# Side-chain replacements in a nanobody designed against a CI repressor domain protein

Target, a bacteriophage CI repressor N-terminal domain-containing protein: MIKFDNSRNVINRILSAYKLKTVKSLADRWDITASVIGSRVQRNTFPSDFVIKCILDTGADLKWLCTGEGEPNIDGIKTEKKSIELSSEALEKLERIAALKNSGAITDDEYQLLKSSIFNK

Starting nanobody (VHH): EVQLVESGGGVVQPGRSLRLSCAASGFTISNYLMHWVRQAPGKGLEWIGNIMVIGETDYNPSLKSLVTISRDDSTNTLYLQMNSLRAEDTAIYYCARGNFWSPDVEDFQYWGKGTLVTVSS

Computed backbone of the complex, before any changes:
Amino acid sequence: MIKFDNSRNVINRILSAYKLKTVKSLADRWDITASVIGSRVQRNTFPSDFVIKCILDTGADLKWLCTGEGEPNIDGIKTEKKSIELSSEALEKLERIAALKNSGAITDDEYQLLKSSIFNK
Amino acid sequence: EVQLVESGGGVVQPGRSLRLSCAASGFTISNYLMHWVRQAPGKGLEWIGNIMVIGETDYNPSLKSLVTISRDDSTNTLYLQMNSLRAEDTAIYYCARGNFWSPDVEDFQYWGKGTLVTVSS
């Protein structure tokens, strides 16, 4: 189980990472209905798919998205491809997504997609 | 229980500055979009501005040069700094927690009781 405070707080941080103010705006951005997002708040379960999308789109820090701790790091994911071989930043991202996979928050397929985006930008 | 308590209002002379506070309890203020709104005597609600979870602010264009919103996460407190006050700034000032589902001021979820600011010579 990945550590997070609650789904509403996670989604509020996702909204802020996109600089959006409402669930409707986020739903429009993701081309889904607002009720899809609302049901995750109601169930209070970790919204791993939403978190993954947010990290890929904004570069937001995983720990901050999950818990509010640390810095949002919204613009930090644009590491240069040519200099990306085992950089400290890339290693931290790999550790974060491995923790998600190990907790069961993401599937093996989702993990491989995220890992590929770190190296293949 | 969610509570918001505004303070710092009172009678001030035109041209002076004033800082309002909004103490929050029952939730962590840095996890929510937080707003300041005012209502002048006999008028409707006027949105002043907000502060996003990531700390960025957005303001009513007509007030932008006169107001600054900030928050102190260690004391769970929202602030409104107002400068160069005028008689037309006489109003009850409210802090409010944004509605996850609607951008409309009328739909903000939780409101303080308000603090009266009277700008009078």

The site was largely helical. It combined the target's basic Arg8, Arg13, Lys19 and Lys21 with a nonpolar patch formed by Ile11, Leu15, Val23 and Val41. In the starting binder, CDR3 covered that patch, CDR1 lay near target Asn9 and Lys21, and CDR2 faced target Ser16, Trp64 and the two lysines. Residues were numbered sequentially along each chain, without an antibody scheme.

All structures and outcomes were computed, and none was tested by experiment. Each design was built on and compared with the reference, the best design up to that point.

## 1. Position 58

With asparagine in place of Asp58 in CDR2, the modelled interaction became weaker. The aspartate had formed a salt bridge with target Lys21, which a neutral amide cannot do. The variant had no reliable pose, so the lost charge was only a likely cause.

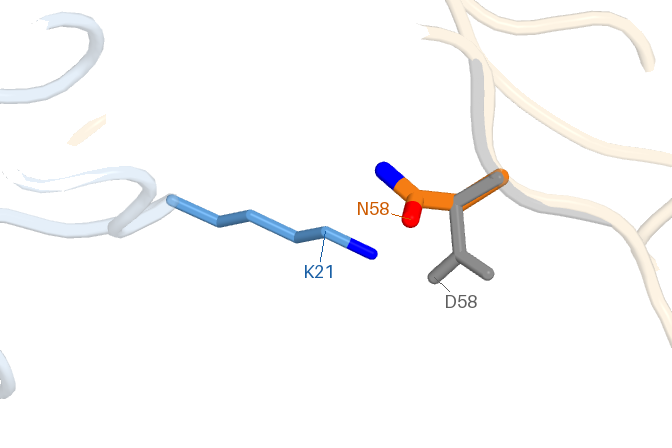
Asparagine (orange) in place of Asp58 (gray), with target Lys21 (blue). Here and below, any dashes link polar atoms that lie close in one sampled model; the description keeps to bonds found in a majority of the models.

## 2. Positions 31 and 53

Tyrosine in place of Asn31 in CDR1, with asparagine in place of Val53 in CDR2, weakened the modelled interaction. Asn31 had touched target Asn9 and hydrogen-bonded to Asn12 and Arg13, while Val53 had rested against target Asn12, Arg13, Ser16 and Trp64. Either replacement could have been responsible, and the new contacts were uncertain.

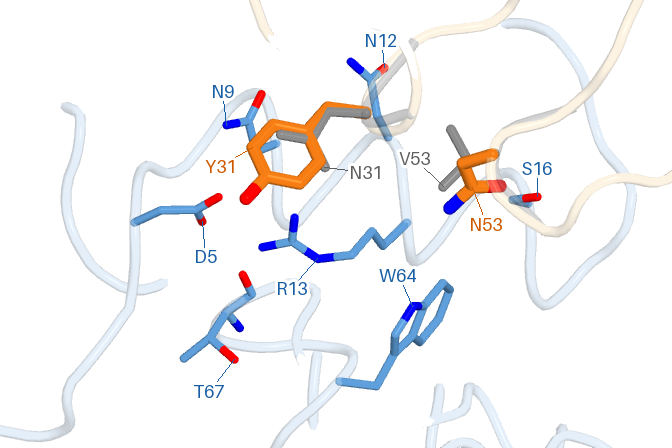
Tyrosine in place of Asn31 and asparagine in place of Val53, with target Asn9, Asn12, Arg13 and Trp64.

## 3. Positions 53 and 100

This design carried leucine in place of Val53 and tyrosine in place of Phe100, and its modelled interaction was weaker. Phe100, in CDR3, had occupied the target's nonpolar patch, where a hydroxyl might be costly to bury. No dependable pose emerged, and that effect could not be separated from the added bulk of leucine.

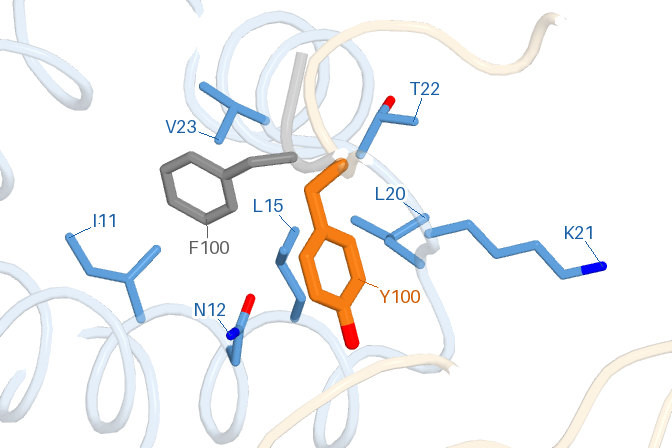
Tyrosine in place of Phe100, with target Ile11, Leu15 and Val23.

## 4. Positions 31 and 100

Phenylalanine in place of Asn31, together with tyrosine in place of Phe100, gave a weaker modelled interaction. The pair removed an amide from polar surroundings and added a hydroxyl to nonpolar ones. Both were plausible mismatches, although the binder's placement was unresolved.

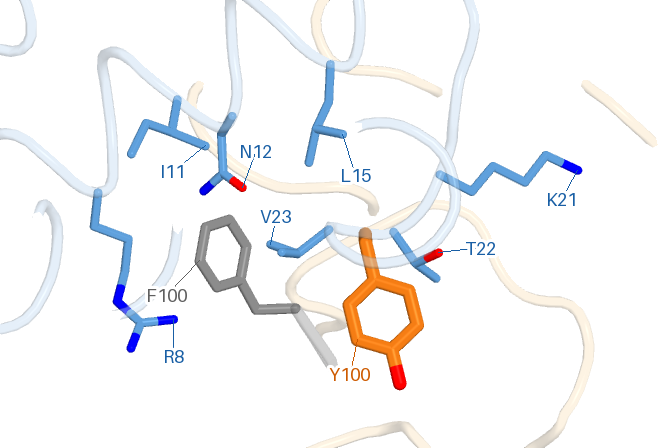
Tyrosine in place of Phe100, with target Arg8, Ile11, Leu15 and Val23.

## 5. Positions 54 and 101

Glycine in place of Ile54 and phenylalanine in place of Trp101 left the modelled interaction about the same, and the reference was retained. Ile54, in CDR2, had contacted target Ser16, Lys19, Trp64 and Pro72, while Trp101, in CDR3, had covered target Val23 and Gly38. Without a trustworthy pose, the tolerance of two smaller residues went unexplained.

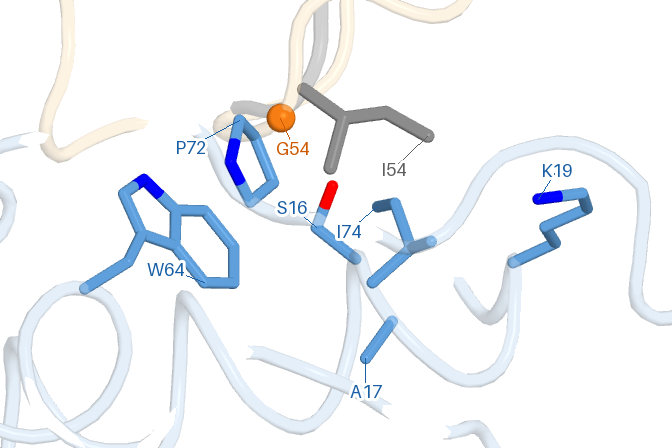
Glycine in place of Ile54, with target Ser16, Lys19, Trp64 and Pro72.

## 6. Position 33

With phenylalanine in place of Leu33 in CDR1, the modelled interaction weakened. Leucine had lain against target Lys21, whose long aliphatic stem can suit a nonpolar partner. A rigid ring may have fitted less well, but its position could not be established.

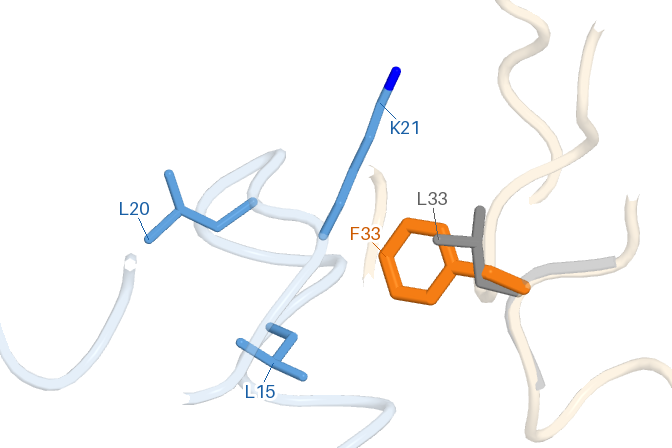
Phenylalanine in place of Leu33, with target Leu15, Leu20 and Lys21.

## 7. Position 33

Tryptophan in place of Leu33 also made the modelled interaction weaker. Although the pose was again uncertain, the two aromatic replacements together suggested limited room where leucine met target Lys21.

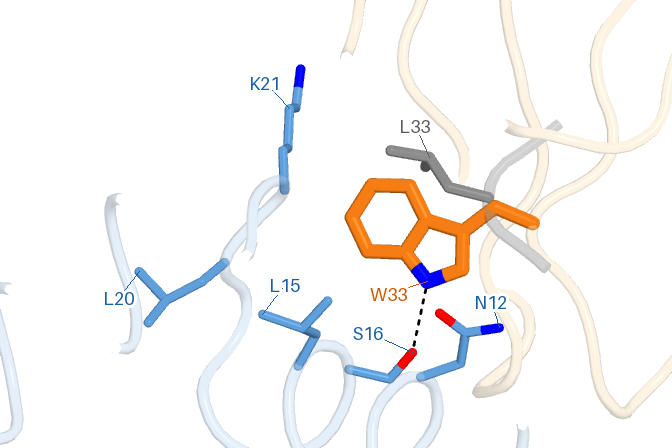
Tryptophan in place of Leu33, with target Leu15, Ser16, Leu20 and Lys21.

## 8. Positions 53 and 54

Asparagine in place of both Val53 and Ile54 produced a weaker modelled interaction, leaving the starting nanobody as the reference. Both original residues had packed against target Trp64 and made backbone hydrogen bonds to Ser16. Two amides may have suited that aromatic surface poorly, though no reliable structure showed this.

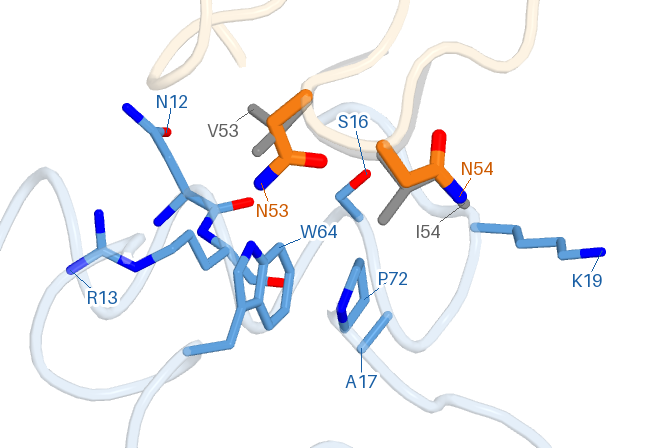
Asparagine in place of Val53 and Ile54, with target Ser16, Trp64 and Pro72.

## 9. Position 109

Glutamate in place of Gln109 in CDR3 strengthened the modelled interaction, and this design became the reference. Glutamine had only grazed target Arg8, whereas the similarly sized glutamate formed a salt bridge with it. The negative charge may also have eased repulsion between Arg8 and the binder's nearby Arg97.

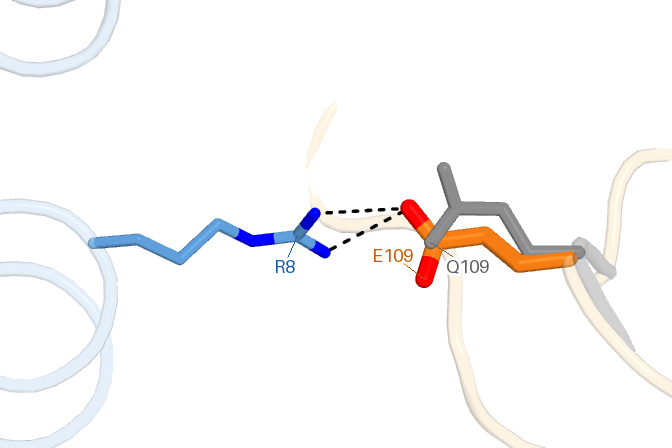
Glutamate in place of Gln109, with target Arg8.

## 10. Positions 52 and 103

With tyrosine in place of Met52 in CDR2 and aspartate in place of Pro103 in CDR3, the modelled interaction grew stronger, and both were carried forward. Methionine had contacted target Lys19, and proline target Thr22. Each new residue kept that partner and also reached target Lys21, which gained a hydrogen bond from binder Asn50. Fuller enclosure of this lysine probably helped, but neither replacement could be credited alone.

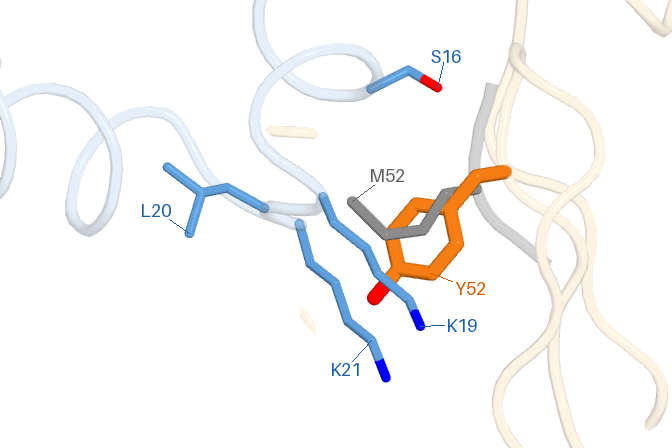
Tyrosine in place of Met52, with target Ser16, Lys19 and Lys21.

## 11. Position 102

Leucine in place of Ser102 in CDR3 weakened the modelled interaction. Both residues merely brushed target Thr22, so the larger side chain added no appreciable packing of its own. Binder Ile54 gained a contact with target Ile74, and the contacts did not account for the decline.

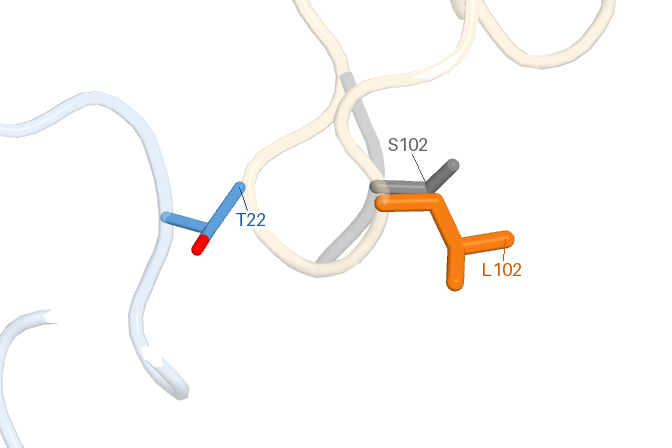
Leucine in place of Ser102, with target Thr22.

## 12. Position 33

Glycine in place of Leu33 made the modelled interaction much weaker. The packing against target Lys21 disappeared, and glycine made no persistent contact with the target. Taken with the aromatic replacements, this suggested a need for a medium-sized aliphatic side chain.

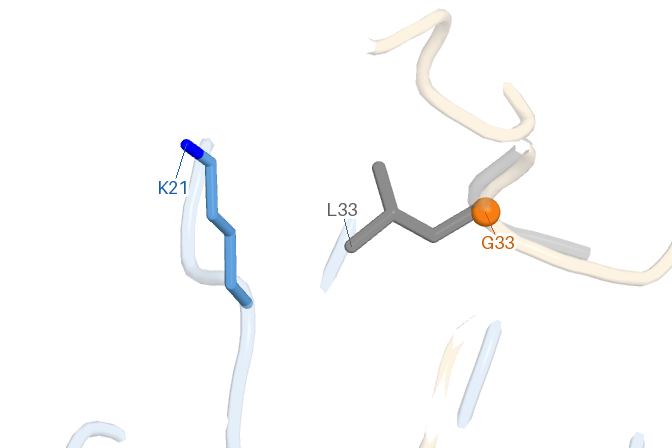
Glycine in place of Leu33, with target Lys21.

## 13. Positions 53 and 100

Glutamate in place of Val53, combined with tyrosine in place of Phe100, gave a stronger modelled interaction and a new reference. Glu53 retained target Asn12 and Ser16 but lost Arg13 and Trp64. Tyr100 kept the backbone hydrogen bond to target Val23 and lay against Asn12 and Leu15, giving up much of the nonpolar patch. Binder Ile54 meanwhile gained contacts with target Pro72 and Ile74. These mixed changes did not clearly explain the improvement.

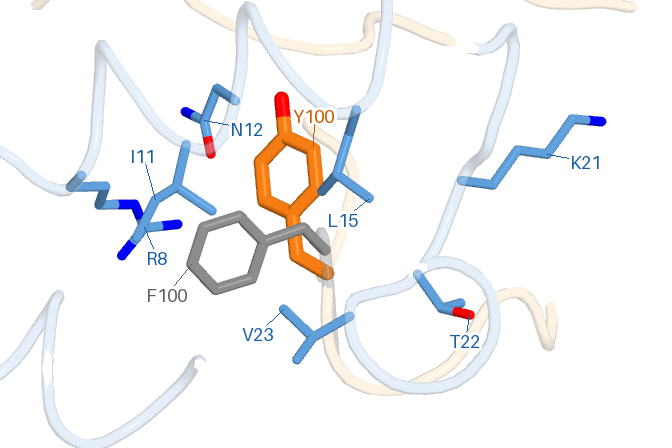
Tyrosine in place of Phe100, with target Ile11, Asn12, Leu15 and Val23.

## 14. Positions 32 and 52

This design had arginine in place of Tyr32 in CDR1 and serine in place of Tyr52, and its modelled interaction was far weaker. Tyr32 had lightly touched target Arg8, Asn9 and Asn12. Tyr52 had packed against target Ser16, Lys19 and Lys21 and hydrogen-bonded to the Lys19 backbone. With the pose unresolved, repulsion near Arg8 and lost aromatic packing both remained possible causes.

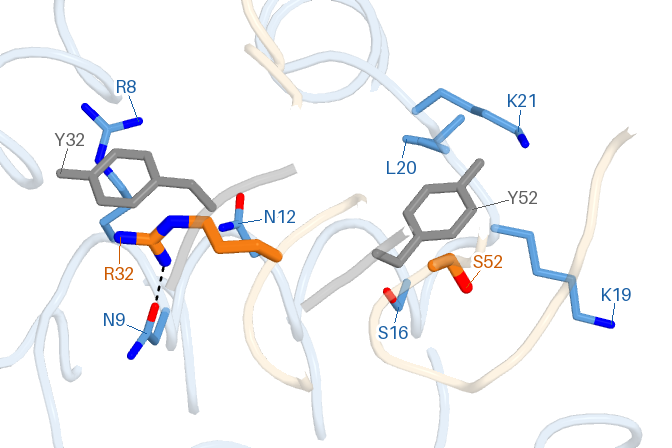
Arginine in place of Tyr32 and serine in place of Tyr52, with target Arg8, Asn12, Lys19 and Lys21.

## 15. Position 31

Phenylalanine in place of Asn31 sharply weakened the modelled interaction. The variant could not be placed with confidence, but a phenyl ring cannot reproduce asparagine's hydrogen bond to target Arg13. The result agreed with both earlier designs bearing an aromatic residue here.

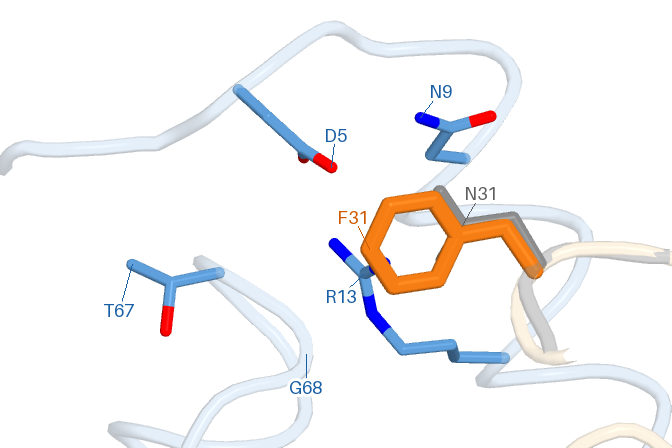
Phenylalanine in place of Asn31, with target Asp5, Asn9 and Arg13.

## 16. Position 100

With phenylalanine in place of Tyr100, the modelled interaction became stronger, and this design took over as the reference. The ring packed against target Arg8, Ile11, Leu15, Val23 and Val41, and the backbone hydrogen bond persisted, although binder Ile54 lost target Ile74. The patch apparently preferred a ring without a hydroxyl, which implied that Glu53 had supplied the gain in design 13.

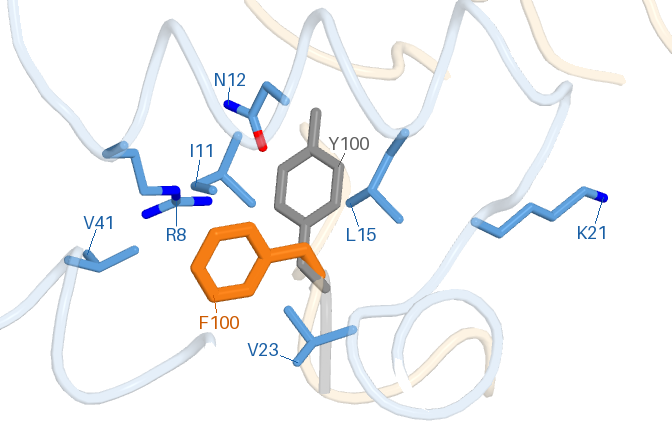
Phenylalanine in place of Tyr100, with target Arg8, Ile11, Leu15, Val23 and Val41.

## 17. Position 52

Histidine in place of Tyr52 left the modelled interaction much weaker. Tyrosine had spanned target Ser16, Lys19 and Lys21, and the smaller, more polar imidazole may have covered the lysine stems less well. No dependable pose was available to confirm this.

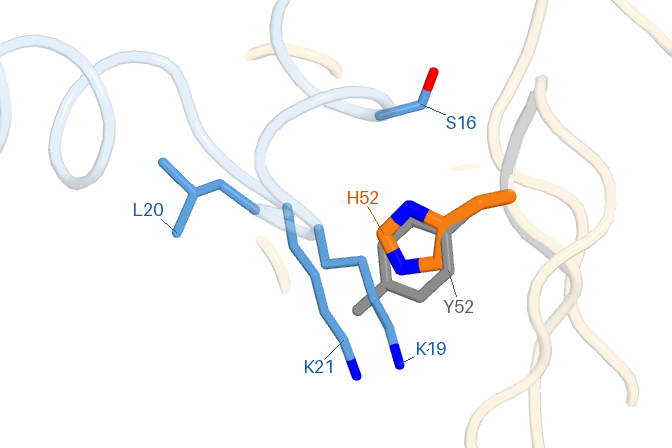
Histidine in place of Tyr52, with target Ser16, Lys19 and Lys21.

## What the predictions favored

Design 16 was the best overall: EVQLVESGGGVVQPGRSLRLSCAASGFTISNYLMHWVRQAPGKGLEWIGNIYEIGETDYNPSLKSLVTISRDDSTNTLYLQMNSLRAEDTAIYYCARGNFWSDDVEDFEYWGKGTLVTVSS

It differed from the starting nanobody by Tyr52, Glu53, Asp103 and Glu109. Its interface was predicted with confidence, and its modelled interaction was far stronger than at the start.

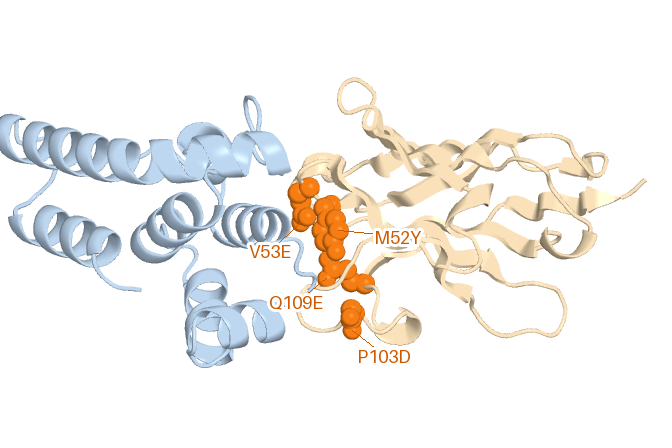
The final complex, with the target pale blue, the binder pale orange and the side chains that differ from the start as orange spheres.

The predictions favored phenylalanine at binder position 100 on the nonpolar patch, leucine at 33 against target Lys21, tyrosine at 52 across Lys19 and Lys21, and a hydrogen-bonding asparagine at 31 beside Arg13. Around these, they favored acidic partners for the target's basic residues: Glu109 paired with Arg8, Glu56 (never varied) with Lys19, and Asp58 with both lysines. Glutamate was also preferred at 53 despite forming no salt bridge, whereas the contribution of Asp103 was never isolated.

The replacements to avoid, on these predictions, were an aromatic residue at 31, glycine or a bulky ring at 33, histidine and possibly serine at 52, a neutral amide at 58, tyrosine at 100 and leucine at 102.